# Shaping a minibinder against Replication factor A protein 3

A phenylalanine at the very end of the target sequence was the landmark of this site, with side chains from two binder helices gathered around its ring. The target was Replication factor A protein 3 from Galdieria, possibly one domain of it, and the binder was a 78-residue helical miniprotein. All structures and binding changes described here were computed, and none was observed in an experiment.

Target sequence: MTTVSALPTEKAPFVNGSTIRQYVGKKVFIAGKVISLREGTLLVQTSDQQQLQIFGSRCTVGEGVPILCLVFVSPNGTATEIQTFPAGNNFDLNLYEEVSKFCNGPFASLF

Starting binder: MSFEELLKRFANLLSPEAREEYRNEDPEEAAREVREETEEVLETYPFSPEEREVIEKMAKVLEEMVIIIVKYAKEEAQ

A model of the two together, with the target as the first chain:
């Protein structure tokens, strides 16, 4: 059995619910809180208060827990989980949102 | 060092090359290195107040993310 790397082989930008659709076909980091997990479909409230469906999730944490997700962005406004990292209740989602807005502003091409 | 160059360095902390190094690192020490390097850069180069605010915010998020990612990289290596 080969060890499967969960980390991207290329840079993965920091996105939010509003900007994720700019990255169809790419891998991105997105942070949020768990809304629900059902039969491998993870519903996340993003840092900018939108909802994102993430398929193929192995997430085990409960509702309201902050998470950091590495996902592949799908054409239909959803994503597929590459890996979800439990971020802990002290992860600052408001700070993450400020950073994600910056990464998708005038300097977006750098990320 | 320019603001853009520093942003590229931050983005590269999550690269495959960084991940290989993380397999041998302590999570808390990796986060401390991000903080200390950021502080040194802010003391060395004349960033604007707006640039400083972004750099500090990005560095804090990256400190938290690096801890999580290093722990996962070490677990995958087992």
């Amino acid at each position: 059995m080969t060890t499967v790397s969960a980390l991207p082989t290329e840079k993965a930008p920091f996105v939010n619910g509003s900007t994720i659709r700019q990255y169809v076909g790419k891998k991105v980091f997105i942070a949020g809180k768990v809304i629900s997990l059902r039969e491998g479909t993870l519903l996340v409230q993003t840092s900018d208060q939108q909802q994102l469906q993430i398929f193929g999730s192995r997430c085990t944490v409960g509702e309201g827990v902050p998470i950091l997700c590495l996902v592949f962005v799908s054409p239909n406004g959803t994503a597929t989980e590459i890996q979800t990292f439990p971020a802990g209740n002290n992860f600052d989602l408001n700070l993450y949102e400020e950073v994600s807005k910056f990464c998708n502003g005038p300097f977006a091409s750098l990320f | 060092m320019s603001f853009e160059e520093l942003l590229k360095r931050f983005a590269n902390l999550l690269s495959p090359e960084a991940r290989e190094e993380y397999r041998n690192e302590d999570p808390e020490e990796a986060a401390r290195e991000v903080r200390e390097e950021t502080e040194e850069v802010l003391e060395t180069y004349p960033f604007s107040p707006e640039e400083r605010e972004v750099i500090e915010k990005m560095a804090k998020v990256l400190e938290e993310m690096v801890i999580i990612i290093v722990k996962y990289a070490k677990e995958e290596a087992q």

That phenylalanine, F111, shared a hydrophobic patch with the target's F102, F107 and L110, which faced binder helix 1. Binder helix 4 ran from F102 past L95 to the strand residue F85. Each candidate was built on the best design so far and compared with it.

## K to Q at position 57

K to Q at position 57 left the binder a weaker one in the prediction. In helix 4, K57 had lain against the target's L95 and E98, forming a salt bridge with the latter. Glutamine is shorter and neutral, so losing that bridge was a likely cause, although the candidate could not be placed reliably on the target.

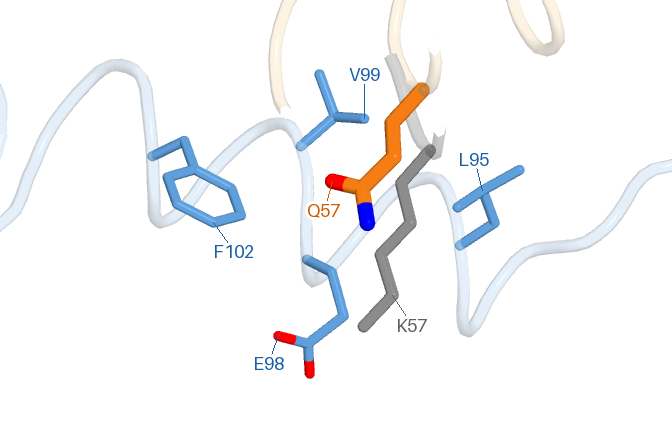
K to Q at position 57 near target L95, E98, V99 and F102, with the old side chain gray, the new one orange and target residues blue. The close-ups each come from a single predicted structure, whose polar contacts are dashed; the text follows the consensus of the predictions, so the two can differ.

## V to I at position 54

With V to I at position 54, the binder was predicted to perform like the best design so far. Both side chains reached from helix 4 to the target's F102. The extra carbon brought no evident gain, nor did a new contact between binder K8 and target L110, and valine stayed.

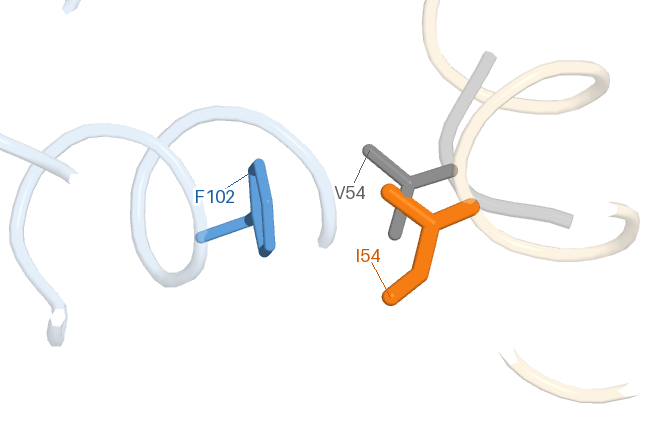
V to I at position 54 beside target F102.

## L to V at position 7, K to Y at position 57

L to V at position 7 with K to Y at position 57 was expected to weaken binding. From helix 1, L7 had reached the target's F102, F107, L110 and F111. Valine shortens that reach, and tyrosine cannot form a salt bridge with target E98. No dependable arrangement emerged, and either edit could have been responsible.

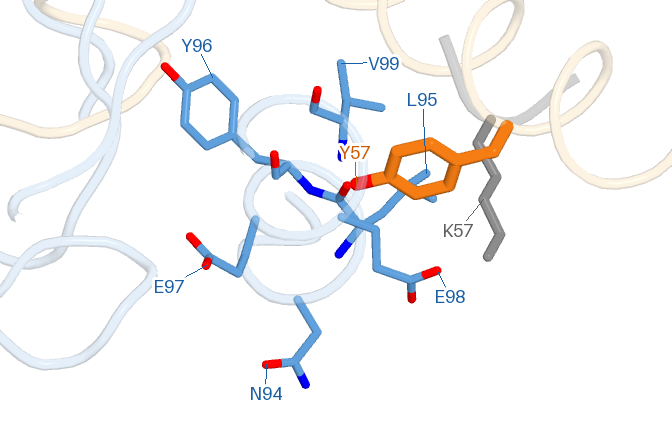
K to Y at position 57, laid onto the earlier design's pose, near target L95, E98 and V99.

## I to M at position 68, Y to V at position 72

I to M at position 68 with Y to V at position 72 made for a stronger predicted binder. Late in helix 4, isoleucine had touched the target's F85 and A87; methionine kept these and added target L68, P86 and F91. Valine held on to F85 but lost tyrosine's contact with Q83. A flexible chain spreading over the hydrophobic surface could explain the gain, though the edits were not separated. Both were carried forward.

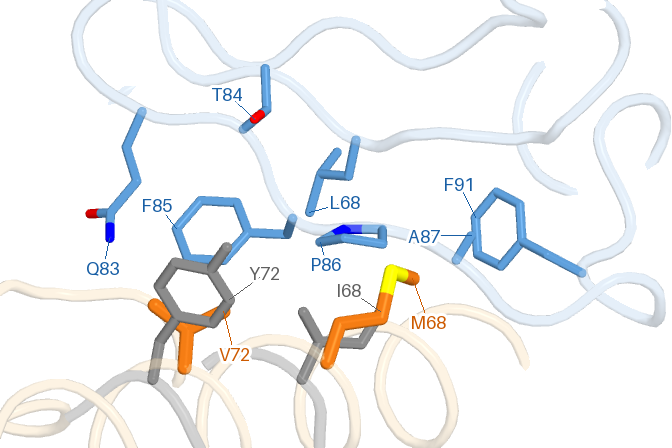
I to M at position 68 and Y to V at position 72 among target L68, Q83, F85, P86, A87 and F91.

## K to E at position 57

Given K to E at position 57, the modelled binder fell far short of the best design so far. Its placement was too uncertain to read, but the edit replaced the salt-bridge partner of target E98 with a like charge. Repulsion would explain why this fared worse than neutral glutamine had.

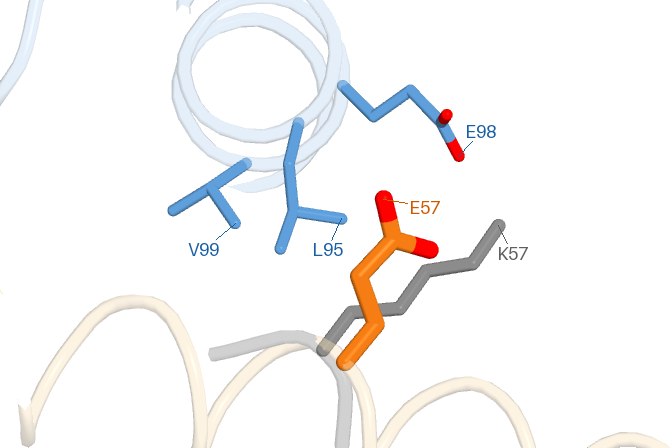
K to E at position 57, laid onto the earlier design's pose, near target L95, E98 and V99.

## M to L at position 65

M to L at position 65 was expected to weaken binding sharply. The methionine, in helix 4, had rested against the target's F14, L68 and F91. Leucine is also hydrophobic, but its branched end may have fitted poorly where a flexible chain could adapt. There was no trustworthy structure in which to check this.

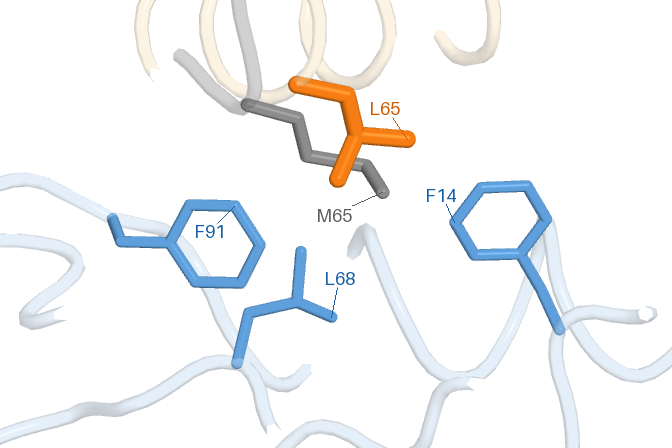
M to L at position 65 near target F14, L68 and F91.

## P to D at position 16

P to D at position 16 gave a binder predicted to be stronger. Proline, in helix 2, had only grazed the target's E10, whereas aspartate formed a salt bridge with target K27. That pairing apparently outweighed the like charges now close together: D16 with E10, and binder R19 with K27. Elsewhere, binder I69 gained target F29 and L68, while binder M68 lost F85. The aspartate was kept.

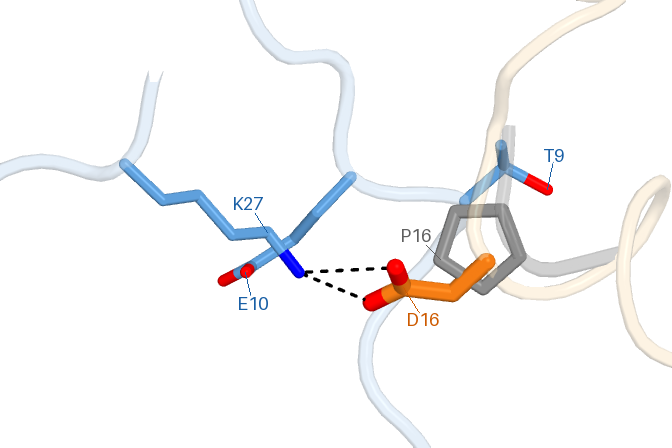
P to D at position 16 near target T9, E10 and K27.

## L to M at position 14, V to I at position 54

With L to M at position 14 and V to I at position 54, the binder outperformed the best design so far in the prediction. Methionine, in helix 1, met the target's F14 and F29 as leucine had, and position 54 still touched F102, so the contacts did not explain the gain. Isoleucine's earlier neutral result hinted that methionine mattered more, but that was in a different background. Both edits were retained.

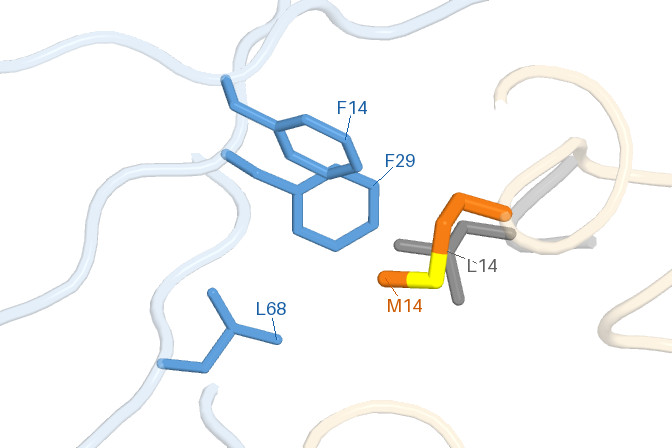
L to M at position 14 beside target F14, F29 and L68.

## F to Y at position 3, E to Q at position 64

F to Y at position 3 with E to Q at position 64 was expected to cost a great deal of affinity. The binder shifted, and position 3, in helix 1, traded the target's F102 and F107 for F111. Binder E4 lost F107 and L110, and L7 lost F102. In helix 4, Q64 kept target F91 and added a hydrogen bond to the backbone of target D92. Tyrosine's hydroxyl may have unsettled the hydrophobic patch, but neither edit was tested alone, and both were dropped.

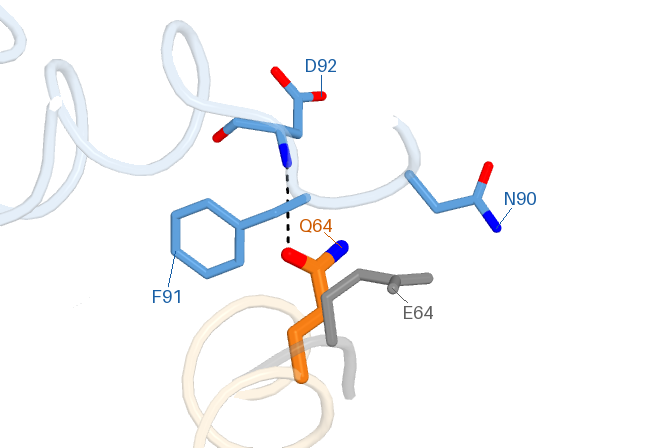
E to Q at position 64 near target N90, F91 and D92.

## E to Y at position 4

E to Y at position 4 left a much weaker predicted binder. Glutamate, in helix 1, had lain along the target's F107 and L110, while tyrosine touched only L110. The rigid ring probably could not follow the edge of the patch as glutamate's flexible stem did.

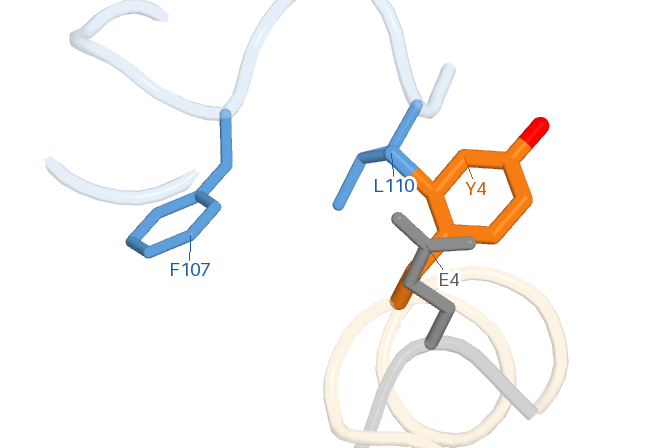
E to Y at position 4 beside target F107 and L110.

## D to P at position 16, V to A at position 72

Carrying D to P at position 16 and V to A at position 72, the binder was computed to underperform the best design so far. Proline settled against the target's P8, T9 and E10 but gave up the K27 salt bridge, while alanine still touched target F85. This agreed with the earlier preference for aspartate, although the smaller residue at 72 may have contributed.

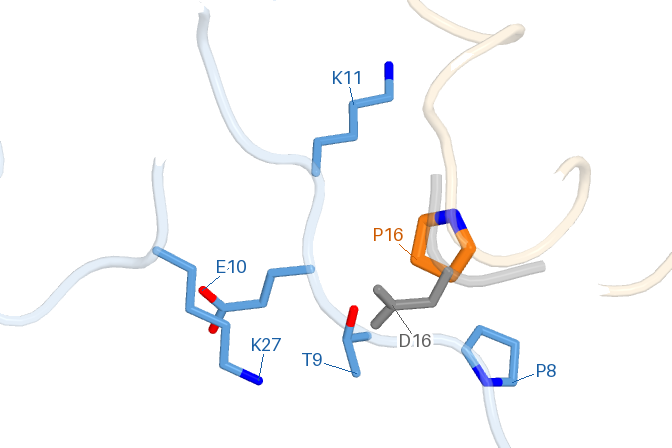
D to P at position 16 near target P8, T9, E10 and K27.

## L to V at position 7, E to Q at position 17

L to V at position 7 with E to Q at position 17 was expected to weaken binding greatly. Valine kept the target's L110 and F111 but no longer reached F102 or F107, and binder K8 lost L110. In helix 2, E17 had merely brushed target P8 and T9, and glutamine made no lasting contact. The shortened side chain at 7 seemed the likelier cause, though it was not isolated.

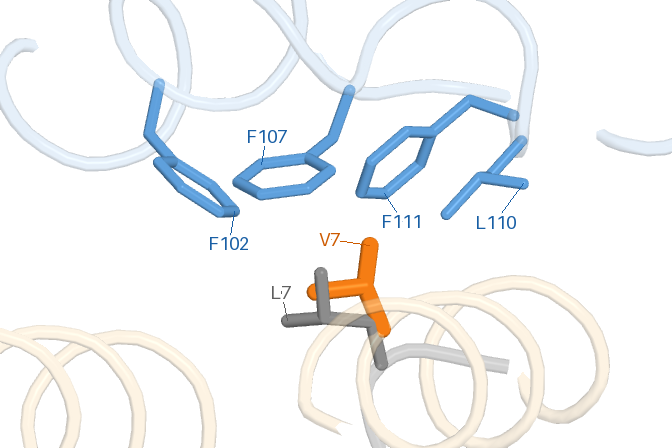
L to V at position 7 among target F102, F107, L110 and F111.

## M to A at position 65

M to A at position 65 left the binder a stronger one by prediction. Alanine gave up the target's F14 and F91 and only skimmed target L68. Binder V61 gained F14, while I69 lost target L68. Taken with the leucine result, this suggested a cramped spot that tolerated flexible methionine, resisted a branched chain and let the helix settle best with a small one. Alanine was carried forward.

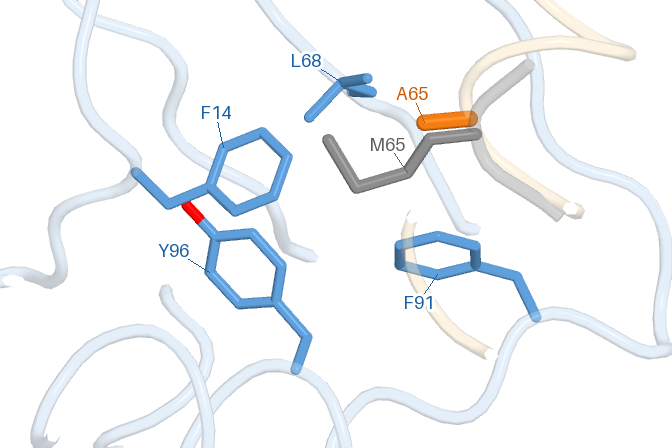
M to A at position 65 near target F14, L68, F91 and Y96.

## M to H at position 68

With M to H at position 68, the modelled binder did far worse than the best design so far. Histidine made a hydrogen bond to the backbone of target P86 but lost methionine's hydrophobic contacts with target L68, P86, A87 and F91. The polar bond was apparently a poor exchange for that coverage.

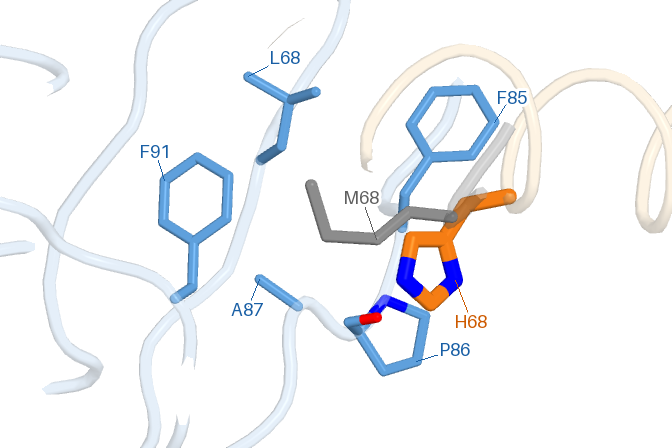
M to H at position 68 among target L68, F85, P86, A87 and F91.

## K to R at position 8, P to E at position 49

K to R at position 8 with P to E at position 49 was expected to weaken binding. Arginine, in helix 1, touched target L110 as lysine had, and position 49, in helix 4, stayed clear of the target. Binder V72 even gained target Q83. The contacts offered no explanation for the loss.

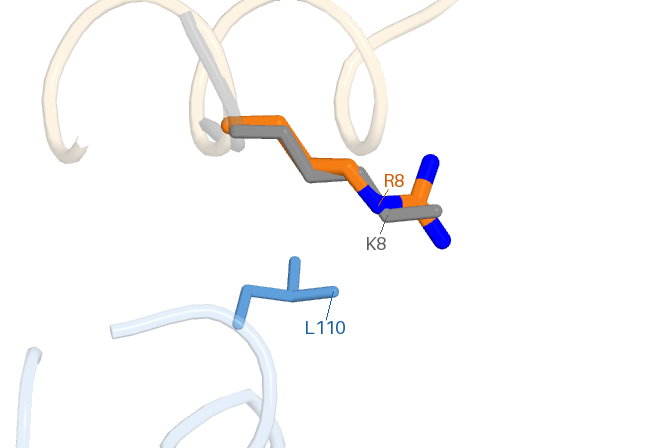
K to R at position 8 beside target L110.

## E to R at position 43, M to H at position 68

E to R at position 43 with M to H at position 68 yielded a weaker predicted binder. Position 43, in helix 3, lay off the interface with either residue. Histidine hydrogen-bonded to the target backbone at P86 and G88 and touched A87, but again missed target L68 and F91. Binder D16 gained target T9, and V72 gained Q83. These additions may have made the loss milder than with histidine alone.

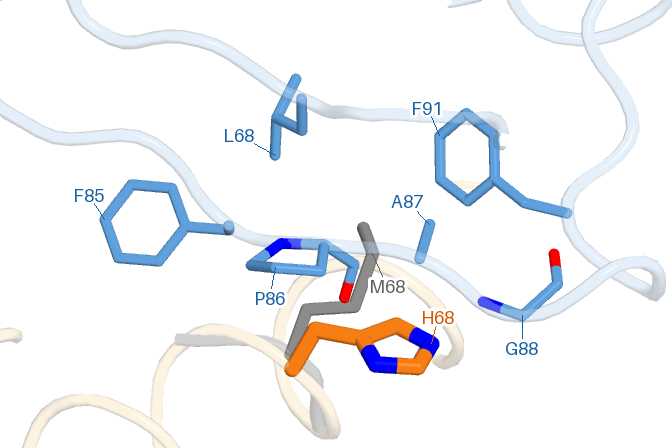
M to H at position 68 near target L68, P86, A87, G88 and F91.

## A to G at position 11

Given A to G at position 11, the binder was predicted to trail the best design so far. Alanine's methyl group had touched the target's F111, and glycine made no persistent contact. Glycine also tends to loosen helices, which may have added to the cost in helix 1.

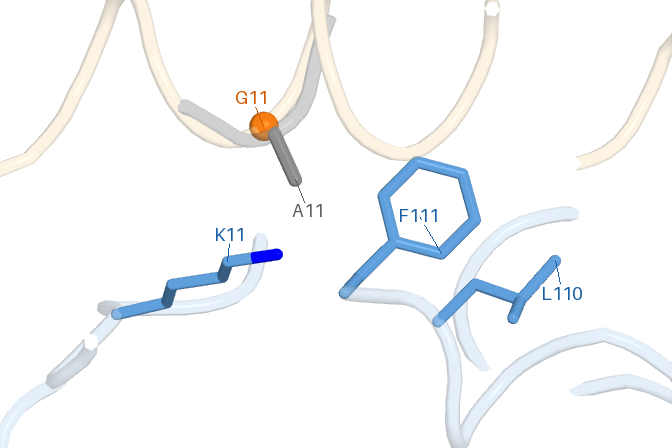
A to G at position 11 near target K11, L110 and F111.

## The resulting design

The best design overall was the candidate that introduced A65, and it also carried M14, D16, I54, M68 and V72. It was predicted to bind far better than the starting design, with a confidently modelled interface.

Final binder: MSFEELLKRFANLMSDEAREEYRNEDPEEAAREVREETEEVLETYPFSPEEREIIEKMAKVLEEAVIMIVKVAKEEAQ

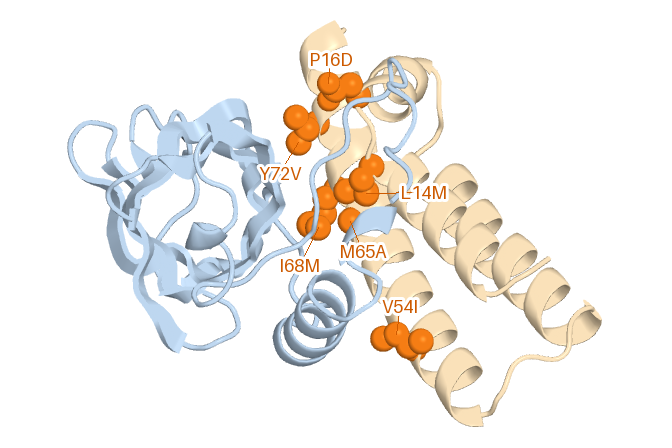
The whole final complex, with the target pale blue, the binder pale orange and side chains that differ from the start as orange spheres.

## What this target wants from a binder

The predictions favored a hydrophobic face shaped closely to the target's aromatic rings. Against target F102, F107, L110 and F111, that meant binder F3, a full-length leucine at 7 and alanine's methyl at 11, with flexible E4 at the edge and valine or isoleucine at 54. Binder M58, V61, L62 and I69 extended this face but were never varied. Methionine at 14 covered target F14 and F29, and methionine at 68 spanned target L68, P86, A87 and F91, with V72 against F85. Position 65 did best when small.

Two charge pairs were also favored: binder K57 with target E98, and binder D16 with target K27. The predictions argued against removing or reversing the charge at 57, and against leucine at 65, histidine at 68, tyrosine at 4 and glycine at 11. Valine at 7 and tyrosine at 3 were suspect too, though each appeared only alongside another edit.